Minibinder edits against a Mycobacteriales VRR-NUC domain-containing protein

The surface this binder covered on its target, a VRR-NUC domain-containing protein from Mycobacteriales, was largely hydrophobic. Tryptophans, phenylalanines and leucines from helices and loops lay beside short stretches of strand, along with a few basic residues. All structures and outcomes here came from computation, with no laboratory measurement behind them.

Target sequence: MDFAMRYDRWYRPWATLFGLGPKWTTIRVVDDILDVKHGWAFCIDVPLKDIKSARLICERPFALGVHPMGDAWLVNGSRHGIVELKFARPVTSKTAKLWAGTWAEVRCLYISLTEPDGFIGALKSRI

Starting binder: SPMEAAMLIMTIIYMLALIYGRENGPENEEAKELAMRIMRDASKIMKELQKLFAPEEAAEEAAEQ

Backbone model:
């Protein structure tokens, strides 16, 4: 089951230039695994059993793309449609092997979705 | 807009740190630590920029309502 990352219109051309546009971004739920790939910058496979909660948030992140914030990672193309995924245990991202320490483990993930309610519903139906 | 330019600049800073860490980090702990330090400092700058643009962000939210 495939979902689309939400992109702000002003940012989408820049994301495409950077290799982070929709063409290189997948958000997929298959075999009870959430697979998130954002171009060359981020890749994680999360067992659905490890997802503690999923909710749409009201906060608007200032940065776009991929960046850490404490033990959380933001992977977004838009300031809107942000879904917060809290994990029951730390999940090591495939890109986190490049980072030592607490940034190698992801405890919370924020993703911008075009249809956030549909994404959350799909996760809850398979948990 | 100046706010969108600031957001793009922050995005680029994080992206360059990621590129640097990816290209230099696997066998170089000093490179990993530099990339992580750059991202941490970028996050401090981002918080200050959010404060700077808070009035503009509020006005844009009102216009979208």
């Amino acid at each position: 089951m495939d979902f689309a990352m939400r992109y702000d219109r002003w940012y989408r051309p820049w994301a495409t230039l950077f290799g982070l546009g929709p063409k290189w971004t997948t958000i997929r739920v298959v075999d009870d695994i959430l697979d998130v790939k954002h171009g060359w910058a981020f890749c994680i496979d999360v067992p659905l059993k490890d997802i503690k909660s999923a909710r749409l948030i009201c906060e608007r992140p200032f940065a776009l793309g991929v960046h850490p914030m404490g033990d959380a990672w933001l992977v977004n193309g838009s300031r809107h449609g942000i879904v917060e995924l809290k994990f029951a245990r730390p999940v090591t991202s495939k890109t986190a092997k490049l980072w030592a320490g607490t940034w190698a483990e992801v405890r919370c993930l924020y993703i911008s979705l075009t249809e956030p309610d549909g994404f959350i519903g799909a996760l809850k139906s398979r948990i | 807009s100046p706010m969108e330019a600031a957001m793009l600049i922050m995005t680029i800073i994080y992206m360059l740190a990621l590129i640097y860490g990816r290209e230099n980090g696997p066998e170089n702990e000093e490179a990993k630590e530099l990339a992580m330090r750059i991202m941490r400092d970028a996050s401090k700058i981002m918080k200050e920029l959010q404060k700077l643009f808070a009035p503009e962000e509020a006005a844009e939210e009102a216009a979208e309502q």

The binder laid two helices across this surface. Each candidate was made from the best design so far, the incumbent, and compared with it. Target residues are labelled as such; all others are the binder's.

1. With R40E, the binder was predicted to bind about as before. R40, on helix 2, had rested against target W103, which the glutamate only grazed. Reversing the charge mattered little, suggesting a peripheral contact, and the incumbent stayed.

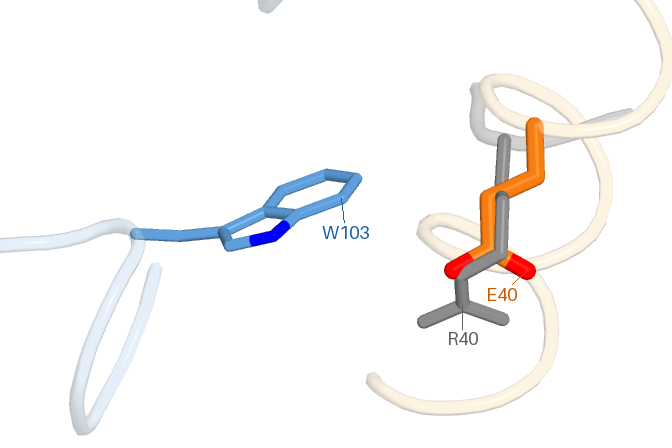
R40E beside target W103, with the old side chain gray, the new one orange and target residues blue. The close-ups each come from a single predicted structure, whose polar contacts are dashed; some don't hold up in repeat predictions, and the text doesn't count them.

2. Introducing E4V + A6L + T11Y gave far looser predicted binding. On helix 1, E4 had touched target W10 and A6 target F62, while T11 sat against target Y11 and L64, hydrogen bonding to the latter's backbone. The candidate could not be placed reliably. Tyrosine may have been too bulky for the threonine's site, but no edit was isolated.

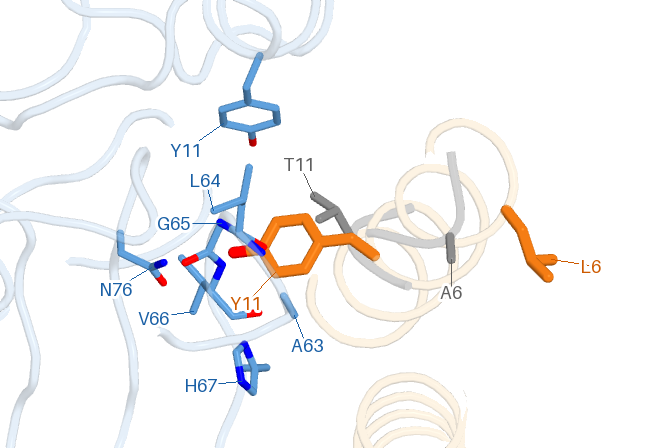
T11Y and A6L, laid onto the earlier design's pose, near target Y11, A63, L64 and H67.

3. T11I alone was computed to be unfavorable. Isoleucine keeps threonine's branched shape but is larger and has no hydroxyl to offer the backbone of target L64. Either difference could have mattered, though there was no dependable pose to check.

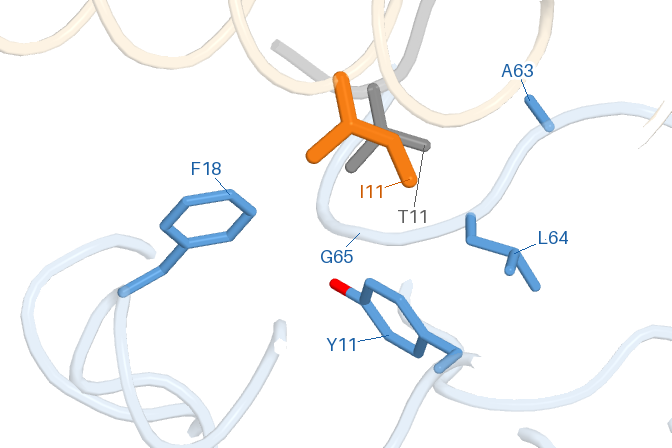
T11I among target Y11, F18 and L64.

4. Carrying M15V, the binder was expected to bind much as before, so M15 stayed. Both side chains reached from helix 1 to target F18 and W40. Nearby contacts reshuffled, but the smaller hydrophobe apparently covered these rings adequately.

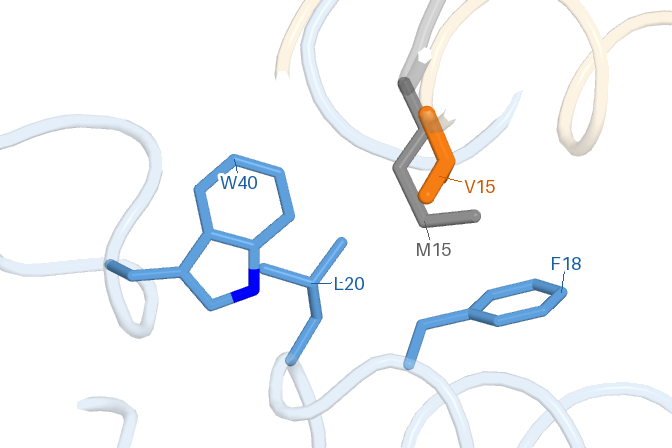
M15V near target F18, L20 and W40.

5. Introducing M36R left predicted binding steady, and it was not kept. The helix 2 methionine had lain against target W99 and W103, whereas arginine retained only the latter. Its long side chain may have partly replaced methionine's packing.

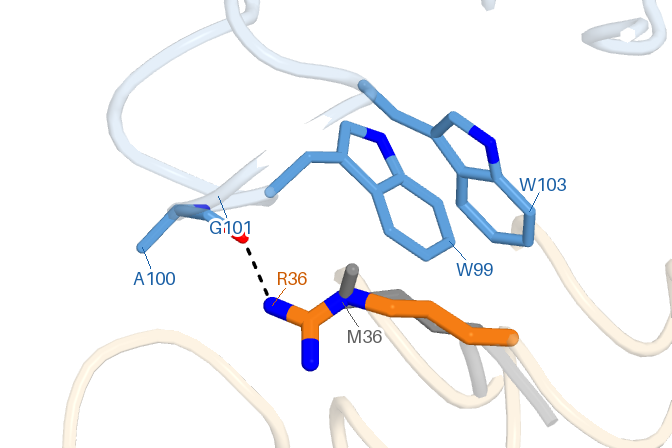
M36R beside target W99 and W103.

6. R22F had essentially no computed effect and was dropped. R22, on helix 1, had touched target W40 and L98 and hydrogen bonded to the target W40 backbone. Phenylalanine lost that bond but additionally reached target A41, T95 and W99, perhaps an even trade.

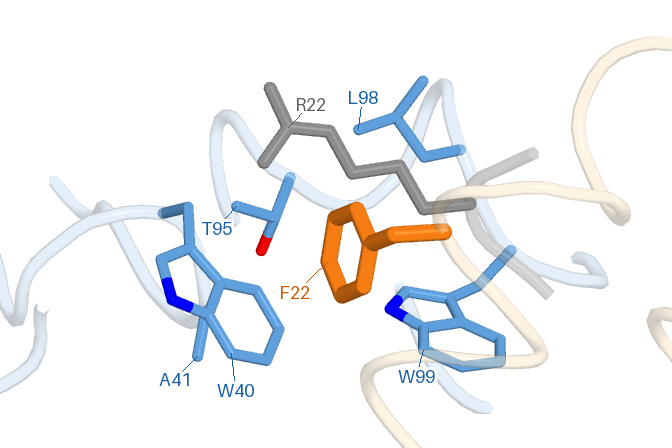
R22F among target W40, A41, T95, L98 and W99.

7. With T11L, the binder was predicted to bind less readily, and its placement was uncertain. Like isoleucine, leucine adds bulk and cannot reproduce the hydrogen bond to target L64. Two differently branched hydrophobes faring worse suggested a preference for something small and polar.

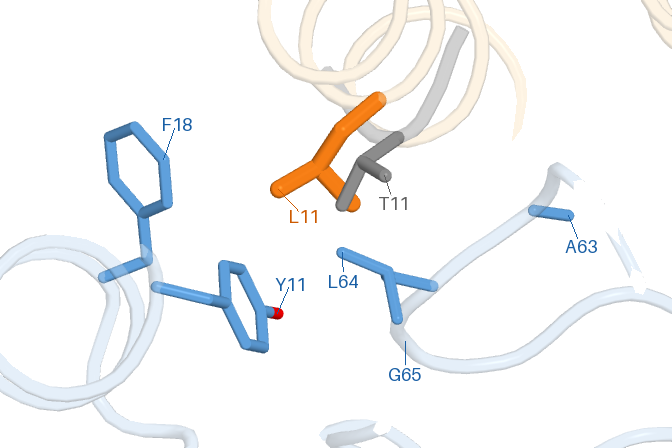
T11L among target Y11, F18 and L64.

8. Introducing Y14E gave tighter predicted binding and a new incumbent. The helix 1 tyrosine had leaned on target A63 and H67. Glutamate kept the histidine contact and added a hydrogen bond to it, a plausible source of the gain, although A6 and M10 lost touch with target F62.

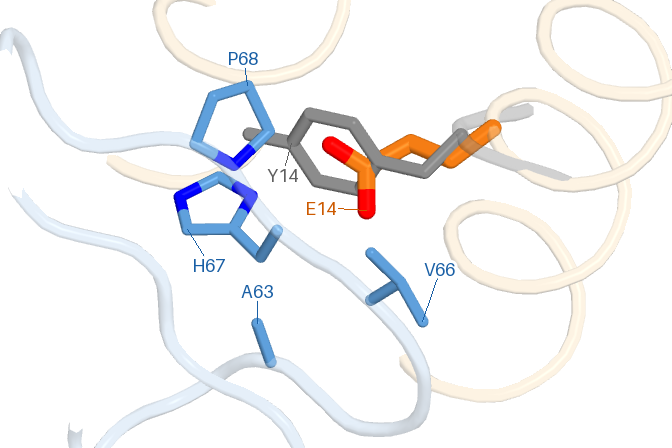
Y14E near target A63, H67 and P68.

9. E4R + E14Y + Q50R was computed to be favorable, and all three were carried forward. R4 lay on target W10, as E4 had, and arginine generally suits aromatic faces. Restoring Y14 gave up the hydrogen bond to target H67. On helix 2, R50 kept the contact with target F62 and added a hydrogen bond to the backbone of target R60, despite the like charge of target R79 nearby. Since E14Y undid an improvement, one or both arginines probably supplied the gain.

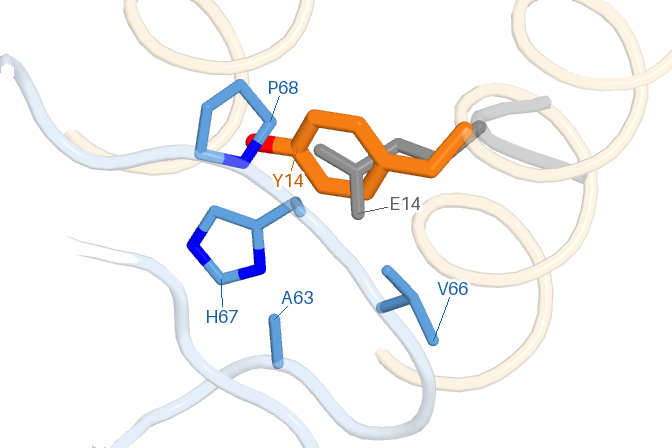
E14Y near target A63, H67 and P68.

10. Carrying K32L, the binder was expected to bind less readily. The helix 2 lysine had touched target L98; leucine met target W99 instead, and the binder shifted, with M3 and M7 losing target F62. The cost may have come from that wider rearrangement.

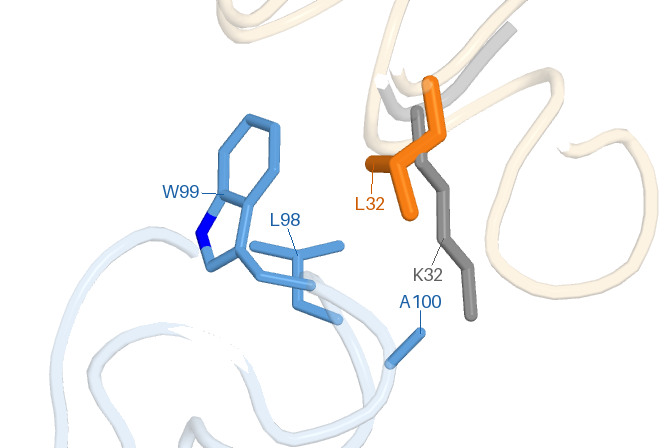
K32L near target L98 and W99, with the old binder laid onto the new pose.

11. Introducing M7Y gave far looser predicted binding. M7, on helix 1, had fitted among target W10, F62 and R79. Tyrosine kept the tryptophan contact and hydrogen bonded to the backbone of target F62 and L64, but the binder moved, parting M3 from target F62 and T11 from target Y11. A rigid ring apparently fitted poorly where flexible methionine had sat.

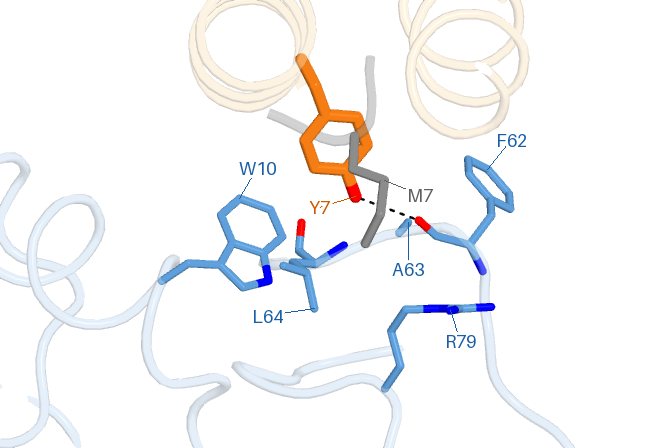
M7Y among target W10, F62, L64 and R79.

12. M36K was favorable in the prediction and joined the incumbent. Lysine kept methionine's contact with target W103 and lost target W99. Arginine had done the same without benefit, albeit in an earlier incumbent, so the contacts did not explain this gain.

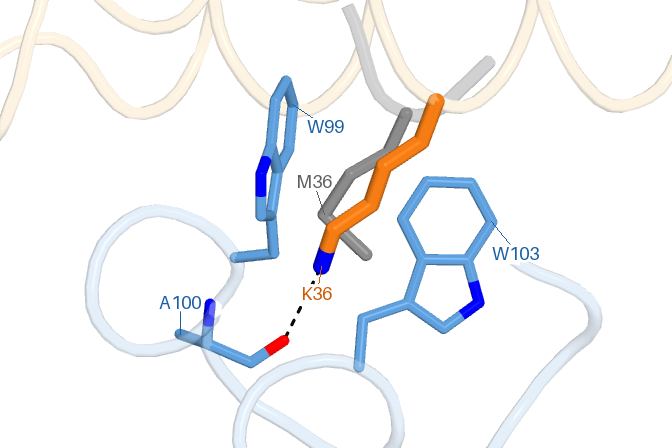
M36K beside target W99, A100 and W103.

13. With M46R, the binder was predicted to bind about as before, and M46 stayed. This helix 2 position kept target A63 while exchanging target H67 for target F62, so either long side chain seemed acceptable.

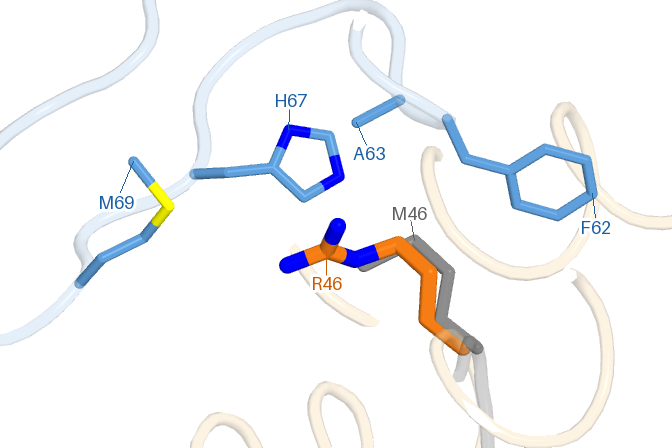
M46R near target F62, A63 and H67.

14. Introducing I19R + R22I tightened predicted binding, and both helix 1 edits were kept. R19 stayed on target W40, as I19 had. I22 gave up the backbone hydrogen bond but held target W40 and L98 and added target W99. Compact hydrophobic packing may have helped, as may arginine beside a tryptophan, but neither edit was tried alone.

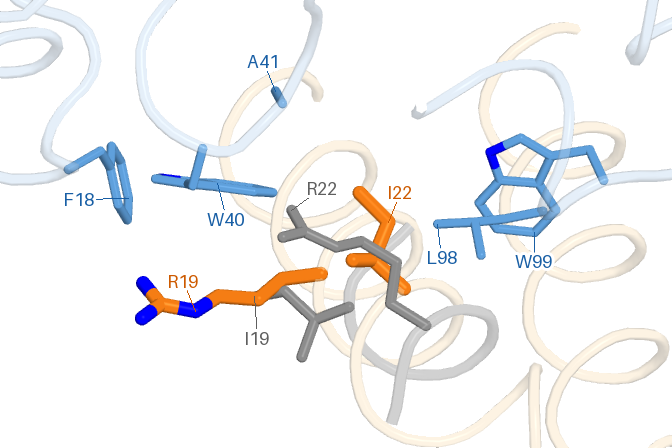
I19R and R22I near target W40, L98 and W99.

15. L18I + R19S + R40V was computed to be unfavorable. On helix 1, I18 kept leucine's contacts with target W40, V66 and W99 and added target A41, while S19 still touched target W40. V40 reached target W103, where R40 by then had no stable contact. However, T11 lost its packing with target L64, and M15 lost target G65 and V66. Helix 1 may have seated less well, though no single edit could be blamed.

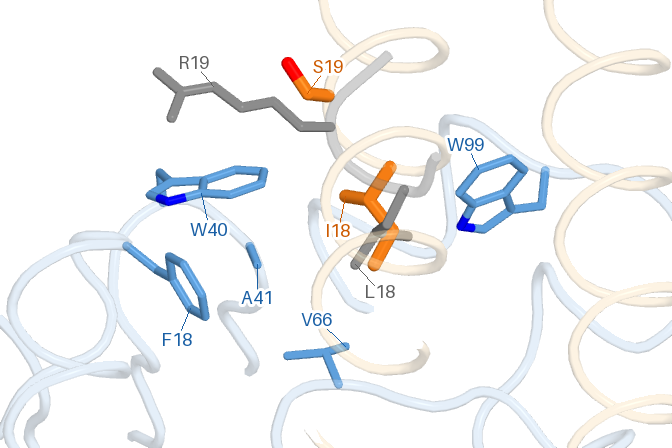
L18I and R19S near target W40, A41, V66 and W99.

16. Carrying R4E + I22L, the binder was expected to bind less readily. Position 4 still touched target W10, and position 22 target W40, L98 and W99. Elsewhere, E64 lost its salt bridge to target R60 and approached the like charge of target E59. That change, the loss of arginine beside tryptophan, or leucine's different shape could each have contributed.

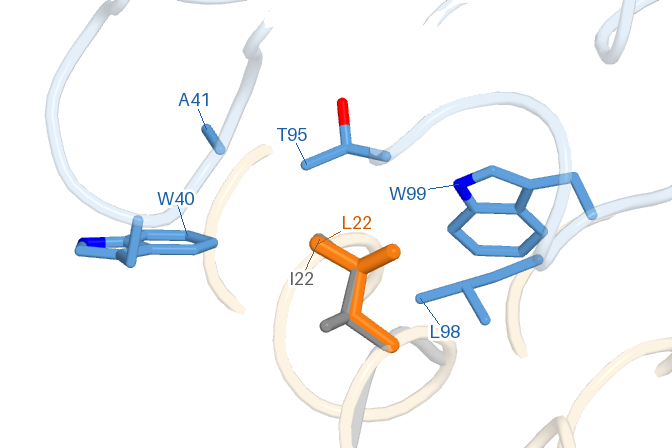
I22L among target W40, L98 and W99.

The best design overall was candidate 14, predicted to bind far better than the start and differing from it by E4R + I19R + R22I + M36K + Q50R.

Final binder: SPMRAAMLIMTIIYMLALRYGIENGPENEEAKELAKRIMRDASKIMKELRKLFAPEEAAEEAAEQ

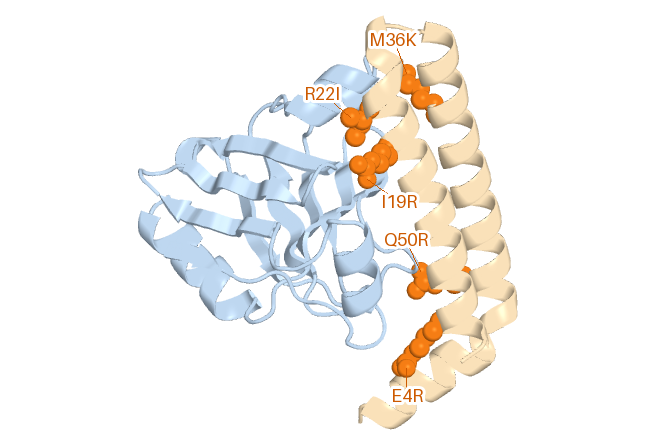
The final complex, with the target pale blue, the binder pale orange and side chains that differ from the start as orange spheres.

For this target, the predictions favored a mostly hydrophobic helix 1 face: flexible M7 between target W10 and F62, small polar T11 against target Y11 and L64, and aliphatic M15, L18 and I22 around target W40. Position 15 also tolerated valine. Position 14, facing target H67, did better with glutamate in the only isolated comparison, although the best design carried tyrosine. On helix 2, A35 and M39 helped cover target W99.

Around that core, the predictions favored long basic side chains beside aromatic rings: R4 at target W10, R19 at target W40, R50 at target F62, and K32 and K36 at target W99. In the final model these lysines also hydrogen bonded to the backbone of target L98 and W99, respectively, while E57 and E64 formed salt bridges with target R79 and R60. Support for the three arginines came only from combined edits.

The predictions argued most clearly against an aromatic ring such as tyrosine at position 7, larger hydrophobes at 11 and leucine at 32, even on so greasy a surface.